# Side-chain replacements in a minibinder for a Meloidogyne SH2 domain protein

The target was an SH2 domain-containing protein from Meloidogyne, the root-knot nematodes; the sequence used may be just one domain of it.

Target sequence: MERAEAELLLGAMPLGSHLLRRRPDRSLALSLKANEGVLHIKLEYRCDRWVLGEGPRFNSVVEMLKAYRRVELPVRGAEQIRLTILFRPGICREEVCYCSKF

The site spanned strands bearing Leu20, Arg21, Arg22, Leu28 and Trp50, a helix bearing Val61, Val62 and Leu65, and a loop running from Leu86 to Pro89. An 81-residue minibinder met this surface mainly through its fourth helix and the loop before it.

Starting design: SRAMELAEKLIEAVDNGDAKAFAEYVEEAKKDPFLLNAVRNLLMGYLLKKYPEAIVMIIYAELEFEDNPEKSFEIVKKIMQ

Predicted complex (target, then binder):
Amino acid sequence: MERAEAELLLGAMPLGSHLLRRRPDRSLALSLKANEGVLHIKLEYRCDRWVLGEGPRFNSVVEMLKAYRRVELPVRGAEQIRLTILFRPGICREEVCYCSKF
Amino acid sequence: SRAMELAEKLIEAVDNGDAKAFAEYVEEAKKDPFLLNAVRNLLMGYLLKKYPEAIVMIIYAELEFEDNPEKSFEIVKKIMQ
Repeated sequence: MERAEAELLLGAMPLGSHLLRRRPDRSLALSLKANEGVLHIKLEYRCDRWVLGEGPRFNSVVEMLKAYRRVELPVRGAEQIRLTILFRPGICREEVCYCSKF
Repeated sequence: SRAMELAEKLIEAVDNGDAKAFAEYVEEAKKDPFLLNAVRNLLMGYLLKKYPEAIVMIIYAELEFEDNPEKSFEIVKKIMQ
């Protein structure tokens, strides 16, 4: 999923709506609906741990996403935002399918 | 170990297209939080090693693993095709 496609999908969704995507350099990004638009935040992988912004280290991206549903994001432009709706691939109806190739 | 045995059975269930077996093995793993965590990590680690290009889908499969094993099965099946 490309940056522009993520902006289109999330732009119509509630605050805190998010998705994961792979960047061209093979790194992961979290795209997030924030107050002033969609933010794109790189997920850092260091010493077998995952980090978002200035936050703590997590053993997995899943643990990271679960944590930020409960606490506000350590990211400029999203300091008062918690993760809410995760866009999930493979949820398809004929007219509203958002499936993308991986 | 029991975790490796269940992880191998989960992979086999996907290879056979057996969503029911997959869900049953997940329910068995859920009986012990340490077992569940080990099984999940072994399965997702296997997928990441073999299909590194699918890392986003692997993360979504992990997210669905415990509470929505039917959805996790569908994602893993798509990864392995």

All structures and effects on binding here were a model's best guesses, and none was measured. Each variant was built from and compared with the best design so far, called the parent.

## Glycine in place of Glu53, glutamate in place of Tyr60, isoleucine in place of Glu62 and Leu63

The binder's Glu53 made a backbone hydrogen bond to target Arg22. Its Tyr60 hydrogen-bonded to the backbone of target Leu20 and Phe87 and lay against Leu20, Leu86, Arg88 and Pro89. Glu62 and Leu63 both touched target Val62, with Leu63 also reaching Leu65.

With these replacements, recognition of the target was predicted to deteriorate sharply, and the parent stayed. The model could not place the variant reliably. Losing the broad tyrosine contact may have hurt, but no single replacement could be blamed.

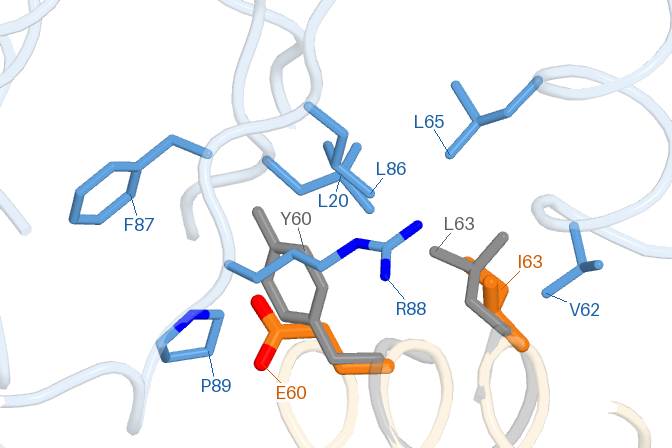
Glutamate in place of Tyr60 and isoleucine in place of Leu63, laid onto the parent's pose near target Leu20, Val62 and Arg88, with old side chains gray, new ones orange and target residues blue. These views use one predicted model apiece and draw its polar contacts as dashes; some don't hold up in repeat predictions, and the text doesn't count them.

## Methionine in place of Leu63

The binder's Leu63 rested against Val62 and Leu65 on the target's helix. The modelled hold on the target became tighter, and methionine was carried forward.

Met63 kept target Val62 and exchanged Leu65 for Leu86. Its unbranched, flexible side chain probably fitted this nonpolar patch more easily. The gain came even though binder Tyr60 lost its backbone hydrogen bonds and its packing on target Leu20.

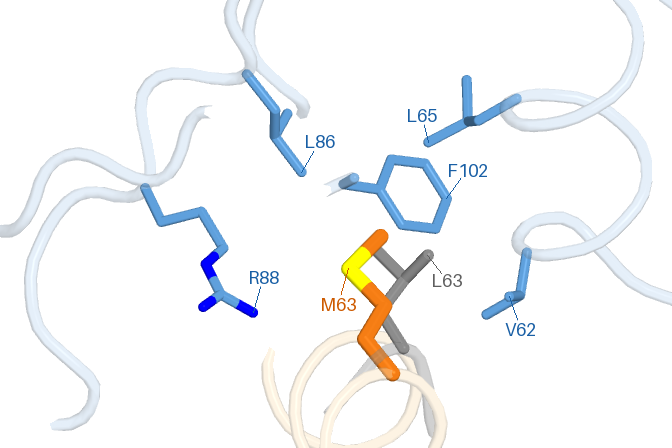
Methionine in place of Leu63, with target Val62, Leu65 and Leu86.

## Glutamate in place of Phe34 and Met57, isoleucine in place of Leu36, aspartate in place of Glu64

The binder's Phe34 and Leu36, in its third helix, had no lasting target contact. Met57 grazed target Ile91, and Glu64 formed a salt bridge with target Arg88. Per the model, binding moved upward, and all these replacements were kept.

Glu57 formed a salt bridge with target Arg22, the shorter Asp64 preserved the one with Arg88, and positions 34 and 36 still made no steady contact. The added charge pair was a plausible cause, though it was never tested alone.

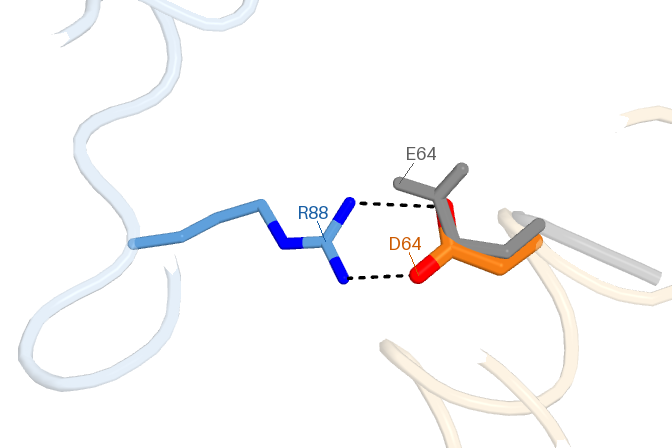
Aspartate in place of Glu64, beside target Arg88.

## Leucine in place of Ala54 and Glu57, asparagine in place of Ile59, phenylalanine in place of Glu62

The binder's Ala54 brushed target Arg22, with which Glu57 was paired. Ile59 sat on target Leu20 and Val61, while Glu62 hydrogen-bonded to target Ser60 and touched Val62. The prediction suggested much poorer binding, so the parent was retained.

The binder took a different pose, with Leu54 against target Lys66 and Leu57 against Val61, Val62 and Leu65. Asn59 and Phe62 had no stable partners. Trading polar anchors for nonpolar groups may have removed what held the helix in register.

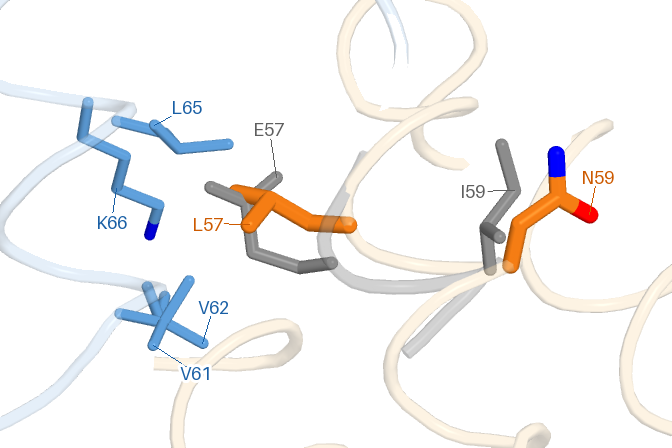
Leucine in place of Glu57 and asparagine in place of Ile59, with the parent laid onto the new pose near target Val61, Val62, Leu65 and Lys66.

## Tyrosine in place of Glu53, valine in place of Ala54, histidine in place of Glu57, glutamine in place of Met63

The binder's Glu53, Ala54 and Glu57 gathered around target Arg22, through a backbone hydrogen bond, a light touch and a salt bridge respectively. In this parent Met63 touched target Val62, Leu86 and Phe102. Computationally, the variant bound far less favorably, and it was dropped.

No dependable pose emerged. Removing acids near an arginine and putting an amide on a nonpolar patch could each have contributed.

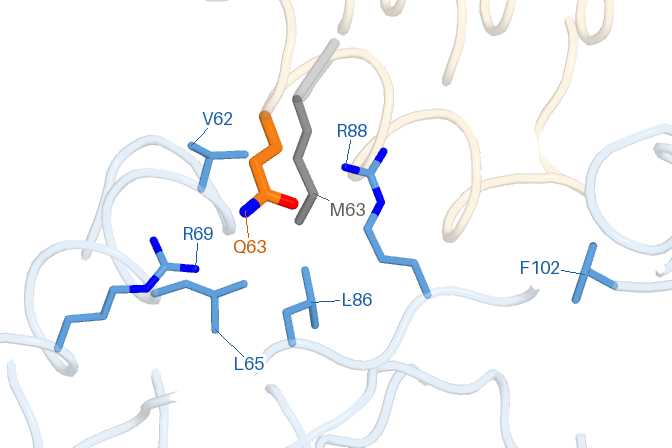
Glutamine in place of Met63, with target Val62, Leu86 and Phe102.

## Isoleucine in place of Glu62

The binder's Glu62 accepted a hydrogen bond from target Ser60 and leaned on Val62. With isoleucine there, predicted recognition deteriorated, and glutamate stayed.

Ile62 still touched target Val62 but could not bond to the serine, which likely explained the loss. Binder Arg40 also came near the like-charged target Lys66. Binder Tyr60 regained its packing and hydrogen bond with target Leu20, evidently without compensating.

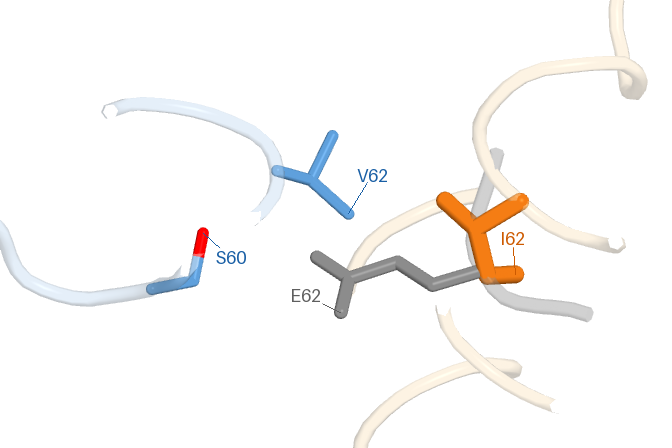
Isoleucine in place of Glu62, beside target Ser60 and Val62.

## Threonine in place of Ile59, valine in place of Glu62, leucine in place of Met63, glutamate in place of Asp64

The binder's Ile59 contacted target Leu20 and Val61, and Glu62 contacted Ser60 and Val62. Met63 lay on target Val62, Leu86 and Phe102, and Asp64 paired with Arg88. The computed hold was looser, leaving the parent unchanged.

Thr59 kept the old partners and added target Val62, while Glu64 bridged to and packed against Arg88. Binder Val62 lacked the bond to target Ser60, and Leu63 shifted to target Lys66. Elsewhere, binder Met44 met target Ser60 and Val62, and binder Arg40 approached Lys66. The losses at positions 62 and 63 were reasonable suspects, given the earlier single replacements.

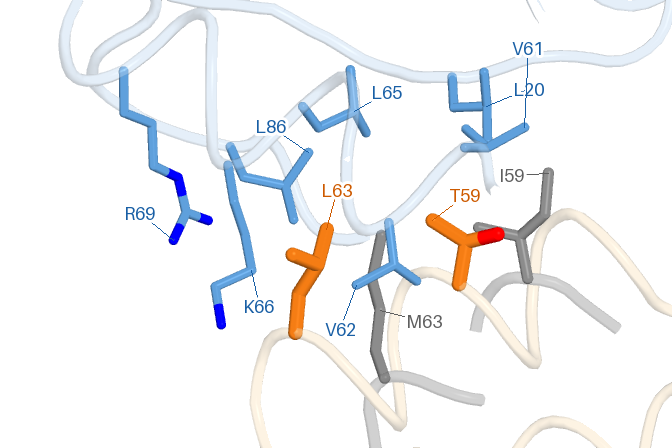
Leucine in place of Met63 and threonine in place of Ile59, with target Leu20, Val61, Val62, Lys66 and Leu86.

## Threonine in place of Ile59

This variant changed only the binder residue lying on target Leu20 and Val61. Modelled binding moved upward, and it became the parent.

Thr59 touched the same residues. Binder Leu48 now reached target Tyr45, although binder Glu62 drew near the like-charged target Glu63. Threonine is branched like isoleucine but smaller, so it may have let the binder settle differently. Its success alone suggested that the preceding loss came from the accompanying replacements.

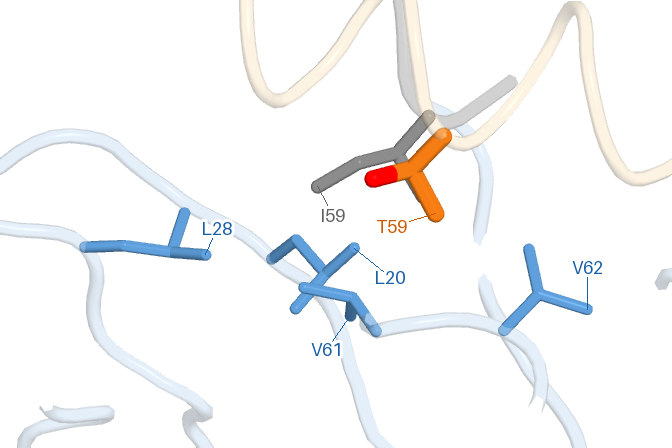
Threonine in place of Ile59, with target Leu20, Leu28, Val61 and Val62.

## Arginine in place of Lys78

Lys78, in the binder's fifth helix, had no persistent contact with the target. The calculation suggested essentially unchanged binding, and lysine was kept.

Arg78 found no partner either. Exchanging similar charges away from the interface presumably gave the target little to respond to.

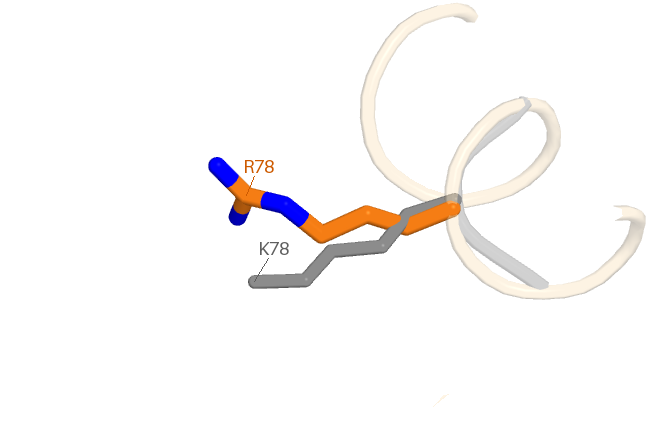
Arginine in place of Lys78, with no target residue close enough to draw.

## Serine in place of Asp64

The binder's Asp64 formed a salt bridge with Arg88 in the target's loop. Computationally, the serine variant bound much less favorably than the parent and was discarded.

Ser64, short and uncharged, only skimmed the arginine. Since aspartate and glutamate had both made the bridge, negative charge appeared to be what this position needed.

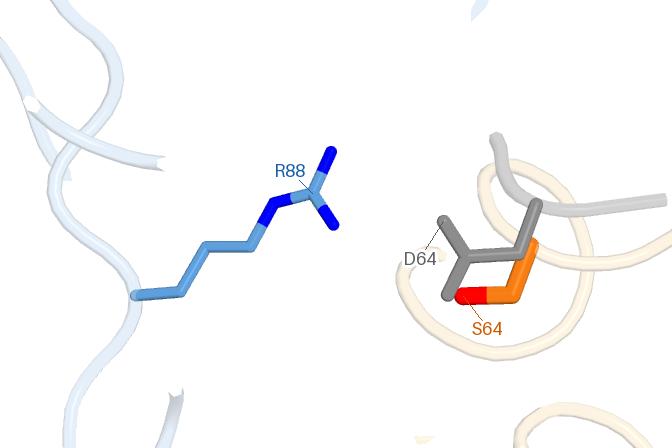
Serine in place of Asp64, beside target Arg88.

## Alanine in place of Glu53, phenylalanine in place of Ile55, leucine in place of Tyr60, tyrosine in place of Met63

The binder's Glu53 bonded through its backbone to target Arg22, and Ile55 sat against target Arg22, Leu28 and Trp50. Tyr60 lay on target Arg88, and Met63 on Val62 and Leu86. Recognition was predicted to deteriorate greatly, so the parent stood.

Ala53 only grazed target Arg22 and Arg26, Phe55 kept just Leu28 and Trp50, and Leu60 moved to Leu86. Tyr63 added target Leu65, Lys66 and a hydrogen bond to Arg69. However, binder Leu48 left target Tyr45, and binder Glu62 lost Ser60 while withdrawing from Glu63. The larger rings may have displaced the helix from its established contacts.

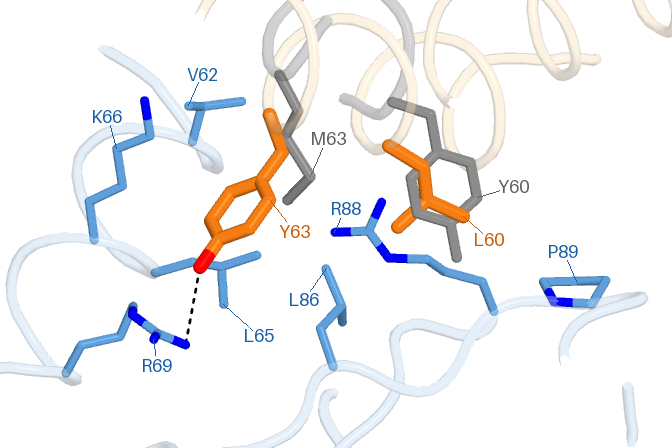
Tyrosine in place of Met63 and leucine in place of Tyr60, with target Val62, Arg69, Leu86 and Arg88.

## Tyrosine in place of Ile55, histidine in place of Glu62, leucine in place of Met63, arginine in place of Glu74

The binder's Ile55 touched target Arg22, Leu28 and Trp50. Glu62 bonded to target Ser60 beside Val62 and Glu63, Met63 touched Val62 and Leu86, and Glu74 had no steady partner. The predicted hold became far looser, and nothing was carried forward.

The variant's position on the target was uncertain, so contacts offered no explanation. It did reverse the favorable replacement at 63 and remove the acid at 62.

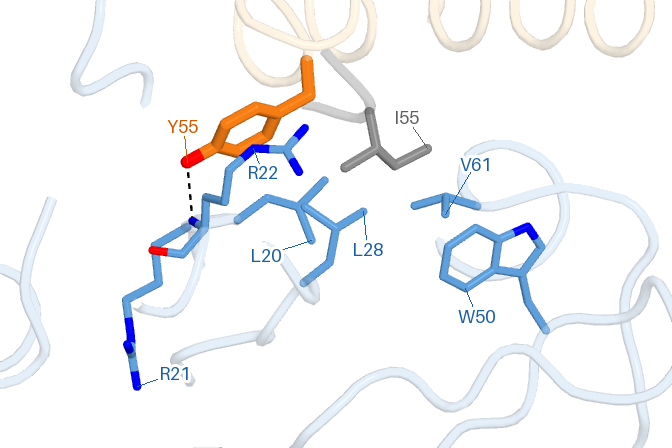
Tyrosine in place of Ile55, with target Arg22, Leu28 and Trp50.

## Lysine in place of Leu48, glutamine in place of Ile55, alanine in place of Val56, leucine in place of Asp64

The binder's Leu48 rested on target Tyr45, Ile55 on Arg22, Leu28 and Trp50, and Val56 on Leu20 and Arg21. Asp64 paired with target Arg88. Per the model, binding moved steeply downward, and the parent remained.

The model found no convincing placement. Losing the acid at 64 had been costly alone, and thinning the nonpolar surface facing the target's strands probably added to the damage.

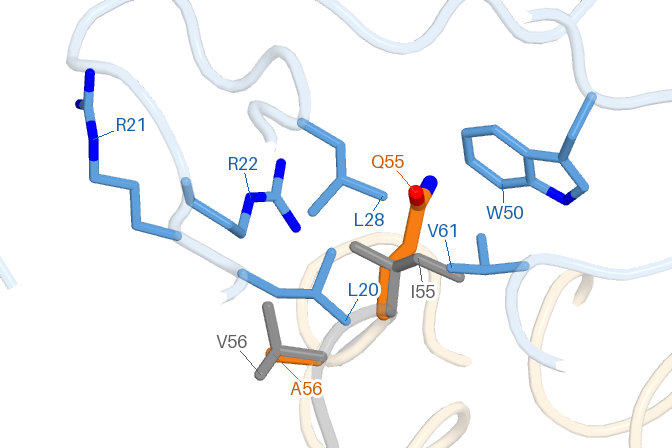
Alanine in place of Val56 and glutamine in place of Ile55, laid onto the parent's pose near target Leu20, Arg21, Leu28 and Trp50.

## Tyrosine in place of Lys49

Lys49, in the binder's third helix, made no regular contact with the target. The prediction pointed to poorer binding, so lysine stayed.

Tyr49 made no steady contact either, and the interface did not explain the decline.

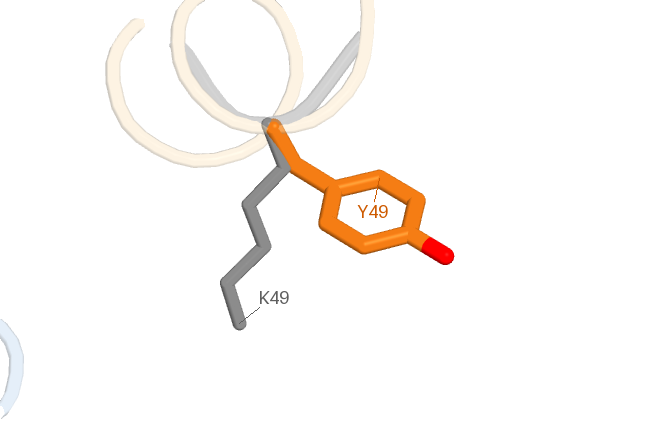
Tyrosine in place of Lys49, with no target residue near enough to show.

## Serine in place of Pro52, tryptophan in place of Glu53, arginine in place of Ala54, methionine in place of Ile55

The binder's Pro52 and Glu53 both made backbone hydrogen bonds to target Arg22, which Ala54 brushed. Ile55 lay against that arginine and target Leu28 and Trp50. In the computed comparison, the variant bound far less favorably and was set aside.

Trp53 kept its backbone bond, but Ser52 lost contact. Arg54 scarcely met target Arg22, and Met55 retained only Leu28 and Trp50. Removing proline may have loosened the loop, and its more positive charge probably suited the target's arginines poorly.

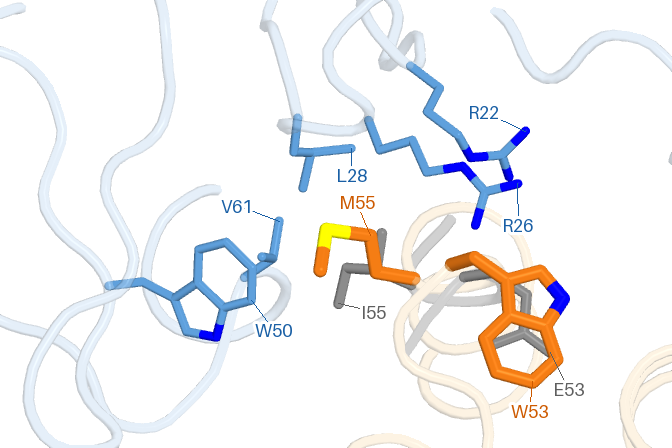
Methionine in place of Ile55 and tryptophan in place of Glu53, with target Arg22, Arg26, Leu28 and Trp50.

## Isoleucine in place of Val56

The binder's Val56 sat against Leu20 and Arg21 on a target strand. With isoleucine there, recognition was predicted to improve, and the replacement was kept.

Ile56 held those contacts and extended to target Leu28. Binder Glu53 gained salt bridges with target Arg22 and Arg26, and binder Ile55 reached target Val61. The extra carbon likely filled spare room and helped seat the neighboring loop.

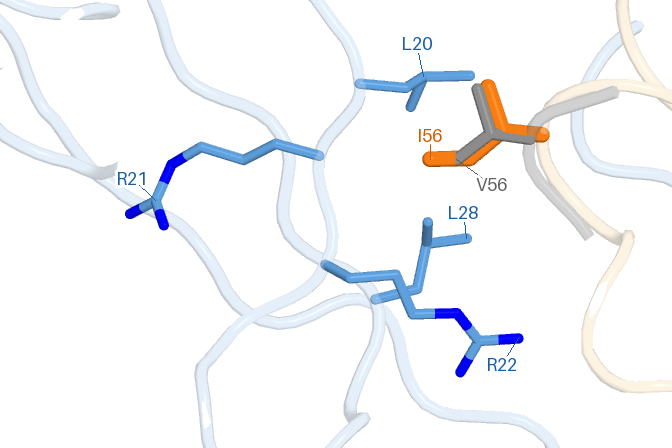
Isoleucine in place of Val56, with target Leu20, Arg21, Arg22 and Leu28.

## The resulting design

The Ile56 variant was the best overall, with a confidently modelled interface and far better predicted binding than the start. It carried Glu34, Ile36, Ile56, Glu57, Thr59, Met63 and Asp64, although Glu57's salt bridge was no longer among its steady contacts.

Final design: SRAMELAEKLIEAVDNGDAKAFAEYVEEAKKDPELINAVRNLLMGYLLKKYPEAIIEITYAEMDFEDNPEKSFEIVKKIMQ

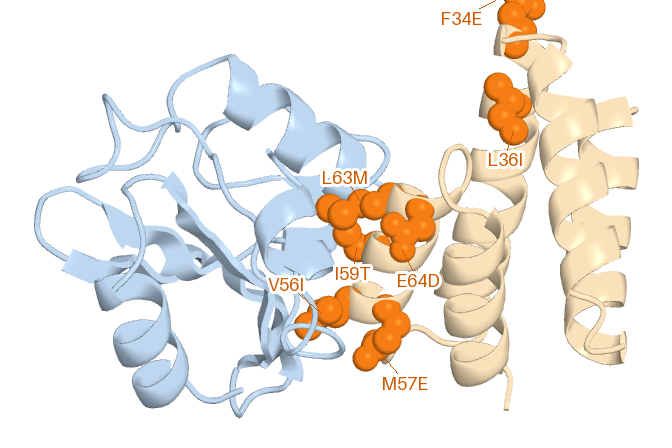
The whole final complex, with the target pale blue, the binder pale orange and side chains that differ from the start as orange spheres.

## What the predictions favored for this target

The predictions favored a helix with a closely fitted nonpolar middle and acids near both ends. Single replacements supported isoleucine at binder position 56 against target Leu20, Arg21 and Leu28, the smaller threonine at 59 against Leu20 and Val61, and methionine at 63 against Val62 and Leu86. They also supported an acid at 64 for target Arg88 and glutamate at 62 for target Ser60, despite the nearby target Glu63.

Other preferences were less certain, because those positions changed only in groups. The binder's Pro52 and Glu53 offered backbone hydrogen bonds to target Arg22, with the glutamate also pairing with Arg22 and Arg26. Binder Ile55 covered target Leu28, Trp50 and Val61, Leu48 covered Tyr45 and Trp50, and Tyr60 lay on Arg88.

The predictions argued most clearly against removing the charge at 64, and also against a nonpolar residue at 62 and tyrosine at 49. Every variant that replaced Glu53, Ile55 or Tyr60 fared far worse, as did most that changed several interface residues at once. Small adjustments of fit that preserved the polar anchors were the better-supported route to tighter predicted binding.